Engineer: The target is Toll-like receptor 2 from Melipona bicolor: MRIDARTFRVVFFLRTLDLRNNTIDRIESNAFLPLYNLHKLEPSEKRLHKLGAQQFNGLFVLNRLTLSRNAIANLDPLAFRDCSNLKELHLSGNELTTVPDAPRDLALLKTLNHGENRSSL

The starting nanobody, numbered sequentially along its chain, is: QVQLQESGGGLVQAGGSLRLSCAASGTISNVLYEGWYRQAPGKQREWVAGIRRFGDLYYADFVKGRFTISRDNAKNTVFLQMNSLKPEDTAVYYCNRVLKIDGEFEFPWGKGTQVTVSS

Here is the predicted structure of the unmutated complex.
């Protein structure tokens, strides 16, 4: 199942979005763009493999992003360019082999969890 | 505080065009996002289009190709050019912004402008 910018058109007011119990394997570019007031996002699923530059566009107020326990091996350096308010980023339990550059410009970041990553499963 | 005012709505025949404007009062330097939304009678308000602080433009699939969002920074105004209007485009259209002022986020909304498309 994939989500895109149409998925959340009518729920633009959401502050918290938890999608952990869904079969989402693909997040299209700008999928969350309508959610201008989203503070917490948990799209953690076992099926996400990579994050590009545009999936989290528009999440300016986001302070917690949980991507734990997916299959993420690739993280675009610009993935969090709009997420300048991010304080917690949880990437544990993925397929990352190195700590990517993407979170380095997140000046408010207090927590970066990247334990339990595996180079292959 | 920042106040938004839409204008340019009205009655138009199907196939016609309208240009909506969203003017902001007050001086604002940290506009992160500007959006257009609409609400038809009996329906929930829904996202239509947006423009990010870096100029990228975004459209809901159902209006892409017919509507164009643009911004005039000197006038602190955002526009929605609506072409090839259909009766299902009949709604109150609202603009909103995401602002960061003194470290706090604000989400001002306009009061809306009515668009009515007759067949």
């Amino acid at each position: 199942m994939r989500i895109d910018a149409r998925t959340f058109r009518v729920v633009f007011f959401l502050r918290t979005l938890d999608l952990r119990n869904n079969t989402i394997d693909r997040i299209e570019s700008n999928a969350f763009l309508p959610l201008y007031n989203l503070h917490k996002l948990e799209p953690s699923e076992k099926r996400l493999h990579k994050l590009g530059a545009q999936q989290f566009n528009g999440l300016f107020v986001l302070n917690r992003l949980t991507l734990s326990r997916n299959a993420i091996a690739n993280l675009d350096p610009l993935a969090f360019r709009d997420c300048s308010n991010l304080k917690e980023l949880h990437l544990s339990g993925n397929e990352l082999t190195t700590v990517p550059d993407a979170p380095r410009d997140l000046a408010l970041l207090k927590t970066l969890n990247h334990g339990e990553n595996r180079s292959s499963l | 505080q920042v106040q938004l005012q839409e204008s340019g709505g009205g009655l138009v025949q199907a196939g016609g065009s309208l240009r909506l404007s969203c003017a902001a009062s007050g001086t604002i330097s940290n506009v992160l996002y500007e959006g257009w939304y609409r609400q038809a009678p009996g329906k929930q308000r829904e996202w239509v289009a947006g423009i990010r602080r870096f100029g990228d433009l975004y459209y809901a699939d159902f209006v892409k190709g017919r509507f164009t969002i643009s911004r005039d920074n000197a006038k602190n105004t955002v526009f929605l050019q609506m072409n090839s209007l259909k009766p299902e485009d009949t709604a109150v259209y609202y603009c909103n912004r995401v602002l960061k002022i003194d470290g706090e986020f604000e989400f001002p909304w306009g009061k809306g402008t009515q668009v009515t498309v007759s067949s």

Analyst: All structures and binding changes here are computed predictions, unconfirmed by measurement.

Engineer: What happens to binding if we go with R52N?

Analyst: It is predicted to improve, so R52N enters the baseline. This CDR2 arginine forms a salt bridge with target D82 but sits near the positive R81. Asparagine hydrogen-bonds to D82 and touches target F60, while binder F54 and D56 gain contacts with R81. Relieving charge repulsion may outweigh some packing lost elsewhere.

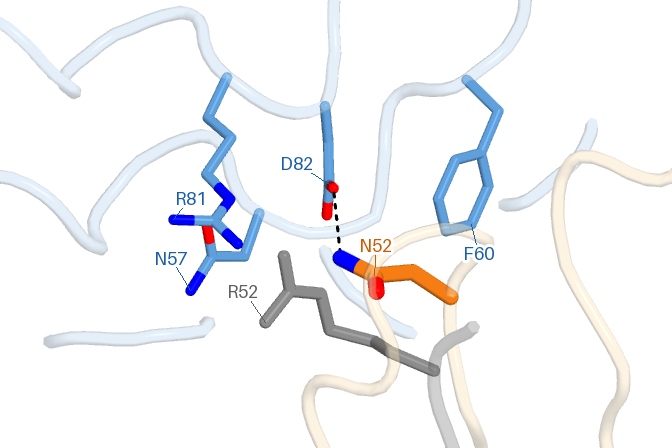
R52N, with the old side chain gray, the new one orange, and target N57, F60, R81 and D82 blue. In every panel, a dashed line is a polar contact in that particular model; only those that persist from model to model count as bonds in the text.

Engineer: Is this binder improved by N96T?

Analyst: It appears not; predicted binding worsens sharply. In CDR3, asparagine only grazes target Y36. The threonine variant yields no reliable model of the complex, so contacts cannot explain the loss.

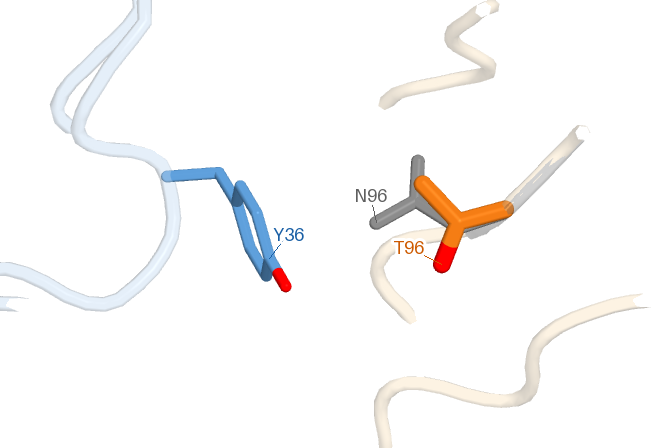
N96T beside target Y36.

Engineer: Claim: the E34M variant is a better predicted binder than the baseline. Agree or disagree?

Analyst: Disagree; it's computed to be about equal. Neither side chain at this CDR1 position makes lasting contact with the target, which may be why removing the charge matters little. Glutamate stays.

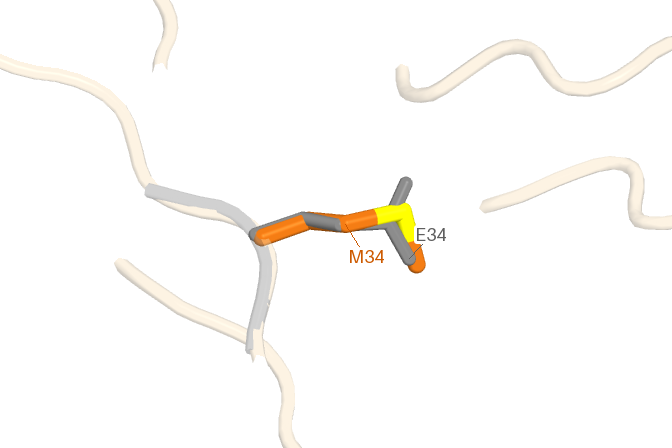
E34M, with no target residue near enough to draw.

Engineer: How does F107Y affect recognition of the target?

Analyst: Predicted recognition suffers, so phenylalanine stays. Both rings at this CDR3 position lie against target Y36, N37 and V61, and tyrosine adds a hydrogen bond to N37. That bond may not repay the cost of stripping water from the hydroxyl.

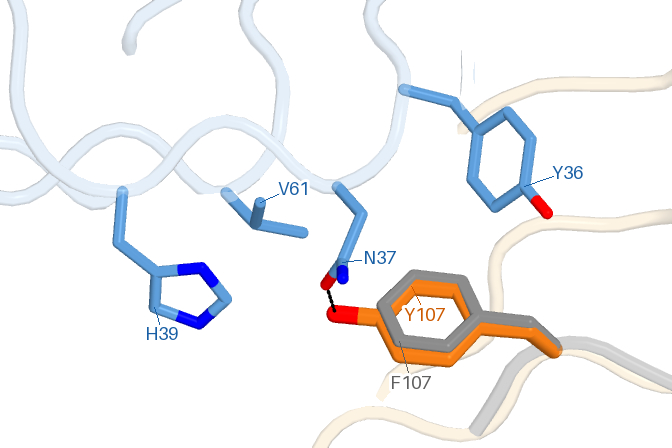
F107Y with target Y36, N37, H39 and V61.

Engineer: What happens to binding with Y58V?

Analyst: It improves in the prediction, making the baseline R52N/Y58V. The CDR2 tyrosine touches target L33 and N57 and hydrogen-bonds to D82, whereas valine rests against N30 and L33. Binder N52 gains a hydrogen bond to target N30, and binder W47 trades packing against target L33 for A5 and R9. The smaller side chain may let its neighbours settle better.

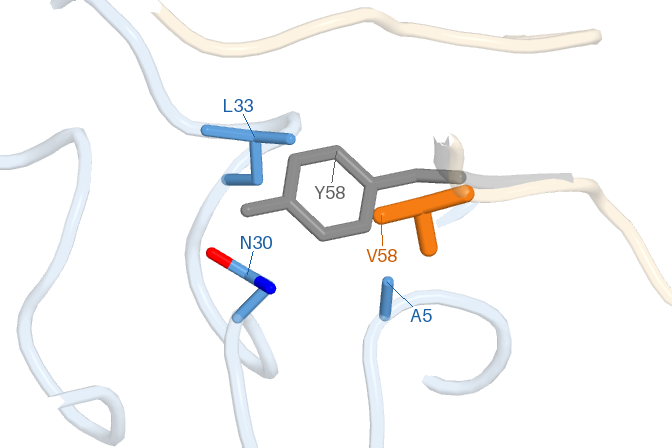
Y58V with target A5, N30 and L33, the old binder laid onto the new pose.

Engineer: Is the binder improved by V98I?

Analyst: It appears not; modelled binding worsens, and valine stays. Both residues at this CDR3 position touch target Y36 and F60. Elsewhere, binder R53 gains contact with F60, while binder D56 loses its hydrogen bond to target N30. The extra carbon may disturb an already snug fit.

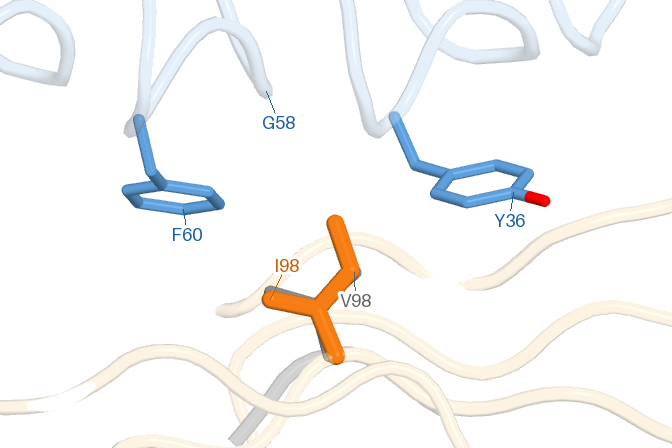
V98I with target Y36, G58 and F60.

Engineer: Claim: Y33F gives better predicted binding than the baseline. Agree or disagree?

Analyst: Disagree; it is predicted to bind far worse. The CDR1 tyrosine rests against target L33. Phenylalanine lacks only the hydroxyl, yet this variant cannot be placed reliably on the target, leaving the loss unexplained.

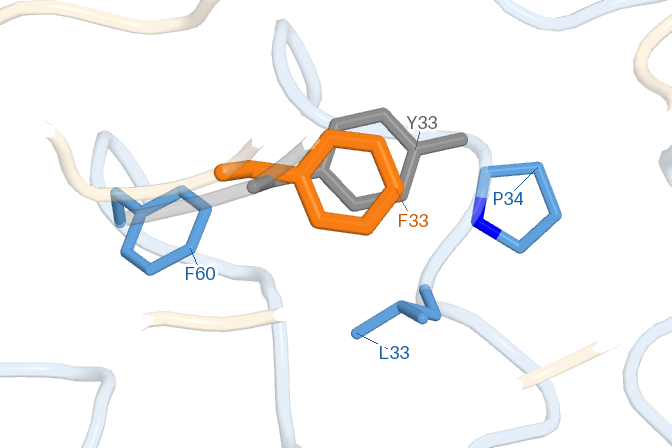
Y33F with target L33, P34 and F60.

Engineer: Could you explain the effect of Y33W on recognition?

Analyst: Predicted recognition suffers greatly. Tryptophan keeps the contact with target L33 and reaches F60, but binder N52 loses its hydrogen bond to target N30, and binder F54 loses its packing against target N57 and D82. The larger ring may dislodge CDR2.

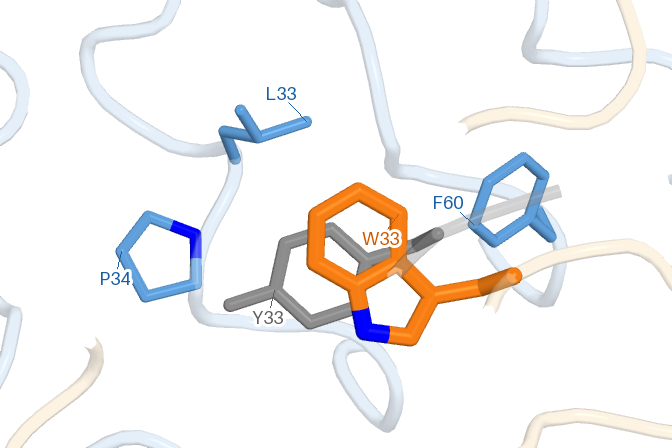
Y33W with target L33, P34 and F60.

Engineer: What happens to binding if we go with Y59D?

Analyst: Nothing really; predicted binding is roughly unchanged, and tyrosine stays. This CDR2 residue goes from skimming target R6 to making a backbone hydrogen bond with it. Binder D56 loses its bond to target N30, so the changes may cancel.

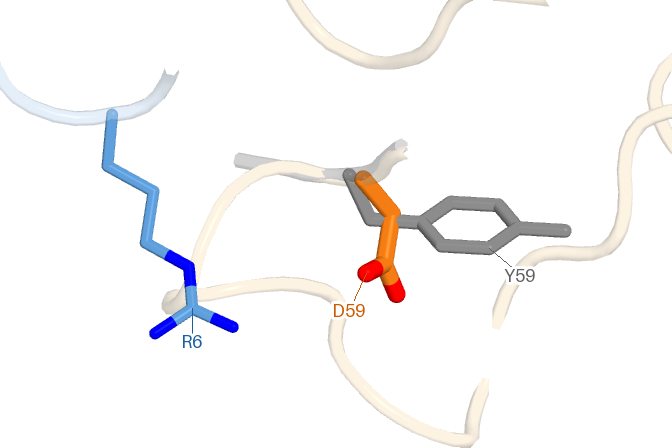
Y59D beside target R6.

Engineer: Is the binder improved by Y33M?

Analyst: It appears not; computed binding is about the same, so tyrosine remains. Methionine keeps target L33 and adds F60, while binder D56 loses its bond to target N30. Its flexible chain may fit where tryptophan cannot. The tyrosine hydroxyl thus seems dispensable, which leaves the phenylalanine result a puzzle.

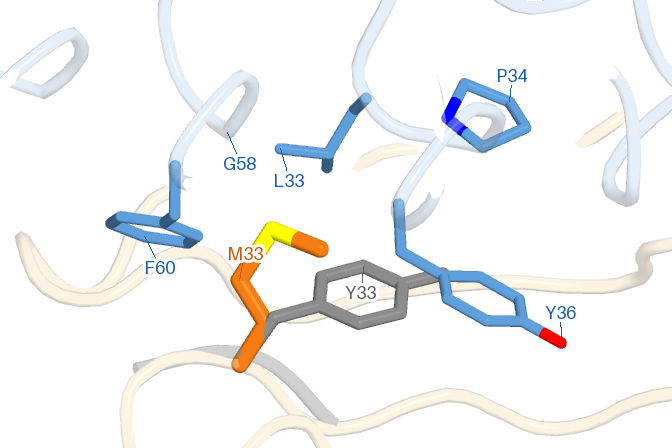
Y33M with target L33, P34, Y36, G58 and F60.

Engineer: Claim: the F105L variant is predicted to outdo the baseline. Agree or disagree?

Analyst: Disagree; expected binding is far worse. This CDR3 phenylalanine spans target F60 and V61, while leucine reaches only F60. Binder F54 also loses its packing against target D82. Covering this hydrophobic patch probably takes the broader ring, which stays.

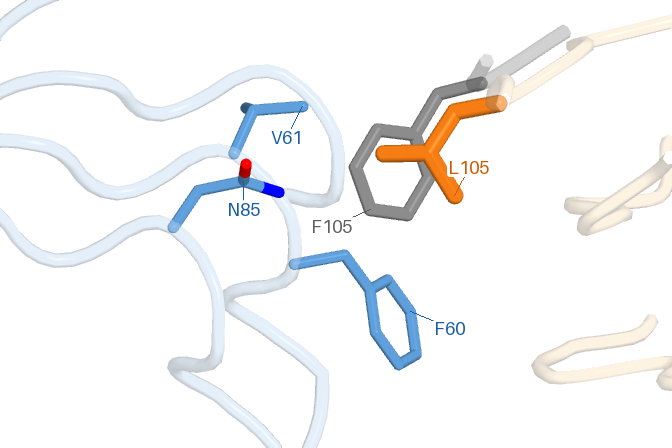
F105L with target F60, V61 and N85.

Engineer: I wonder how N96M affects recognition.

Analyst: Predicted recognition improves, and the baseline becomes R52N/Y58V/N96M. Where the CDR3 asparagine only brushes target Y36, methionine lies against it. A long, flexible, nonpolar chain plausibly reaches the ring in a way that neither asparagine nor the short, branched threonine can.

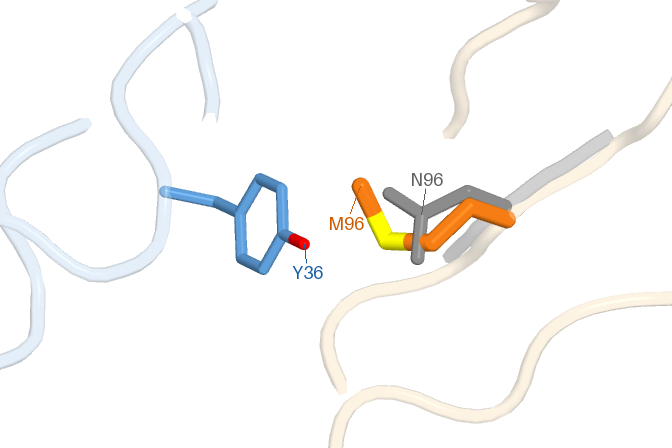
N96M beside target Y36.

Engineer: What happens to binding with L32T?

Analyst: Very little in the prediction, so leucine stays. Both side chains at this CDR1 position touch target F60, although binder V98 loses contact with target Y36. The site seems to tolerate a smaller, more polar residue.

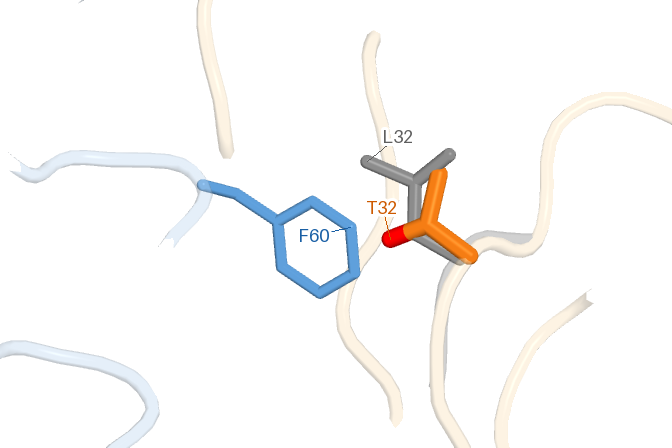
L32T beside target F60.

Engineer: Is this binder improved by F107M?

Analyst: It appears not; modelled binding hardly changes, and the baseline stands. Methionine keeps target Y36 and V61 but loses N37. Together with the tyrosine variant, this suggests that nonpolar packing matters more here than engaging N37.

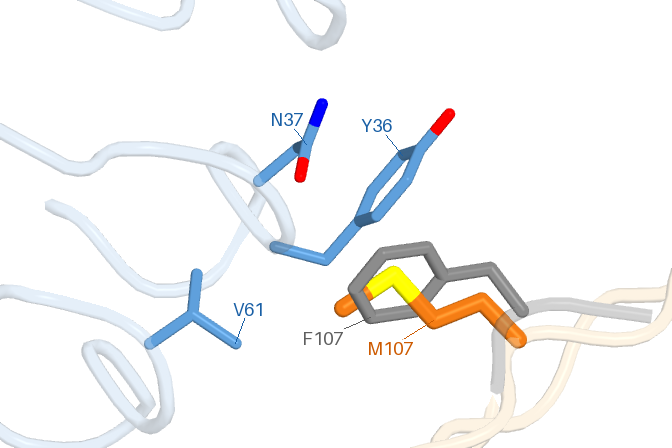
F107M with target Y36, N37 and V61.

Engineer: Claim: V58Y makes a better predicted binder than the baseline. Agree or disagree?

Analyst: Disagree; it is computed to bind far worse, so valine stays. Tyrosine gives up target N30 and regains N57 and the hydrogen bond to D82, but the binder shifts. Despite some new contacts, its framework residues Y37 and R45 lose target F12, and its E46 loses the salt bridge to target R9. The bulky ring seems to win local contacts at the expense of the overall fit.

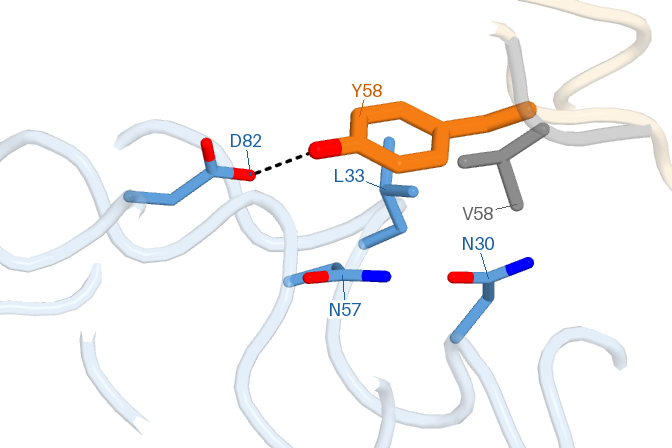
V58Y with target N30, L33, N57 and D82, the old binder laid onto the new pose.

Engineer: Can you help me understand the effect of F54Y on recognition?

Analyst: Predicted recognition looks essentially the same, so phenylalanine stays. Either ring at this CDR2 position sits against target N57, R81 and D82. Tyrosine adds a hydrogen bond to D82, which may merely replace bonds to water.

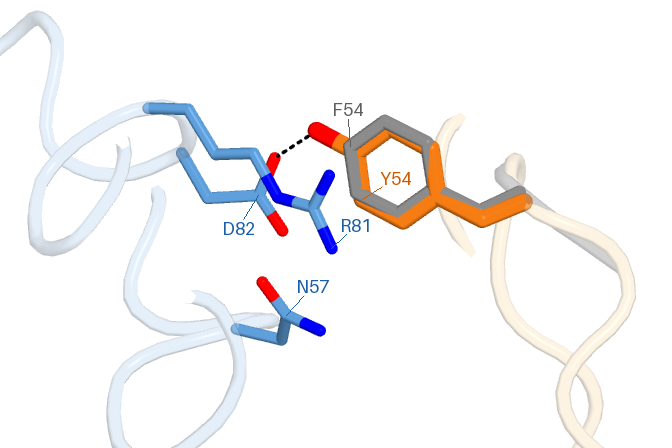
F54Y with target N57, R81 and D82.

Engineer: Which design is best overall?

Analyst: R52N/Y58V/N96M, which has a confidently modelled interface and is predicted to bind far better than the start: QVQLQESGGGLVQAGGSLRLSCAASGTISNVLYEGWYRQAPGKQREWVAGINRFGDLVYADFVKGRFTISRDNAKNTVFLQMNSLKPEDTAVYYCMRVLKIDGEFEFPWGKGTQVTVSS

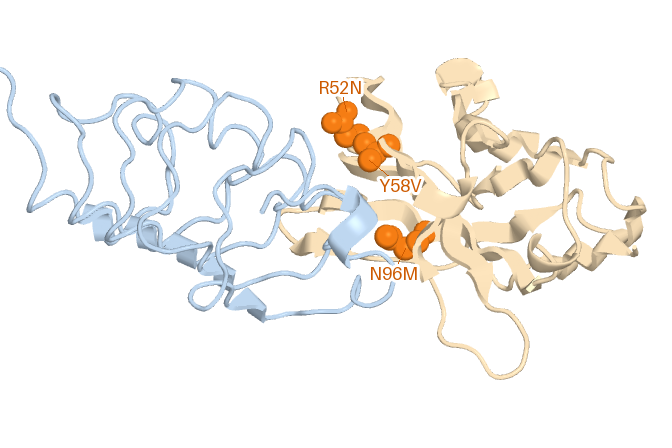
The final complex, with the target pale blue, the binder pale orange, and the R52N/Y58V/N96M side chains as orange spheres.

Engineer: What does this target want from a binder?

Analyst: The predictions favor nonpolar cover over target Y36, F60 and V61. CDR3 supplies it with a long methionine at 96, a compact valine at 98, phenylalanine at 105, and phenylalanine or methionine at 107. Against target L33, binder position 33 accepts tyrosine or methionine. In CDR2, they favor neutral, polar asparagine at 52 and small valine at 58, both ending up against target N30 and L33.

The framework also carries much of the modelled interface, though no mutation tests it: binder Y37, R45 and W109 meet target F12, binder E46 and W47 hold target R9, and binder D61 pairs with target R6.

In the binder, the predictions argue against arginine at 52, tyrosine at 58 or 107, phenylalanine or tryptophan at 33, threonine at 96, isoleucine at 98 and leucine at 105. An added hydrogen bond alone is no sign of better predicted binding, and even conservative mutations can be costly.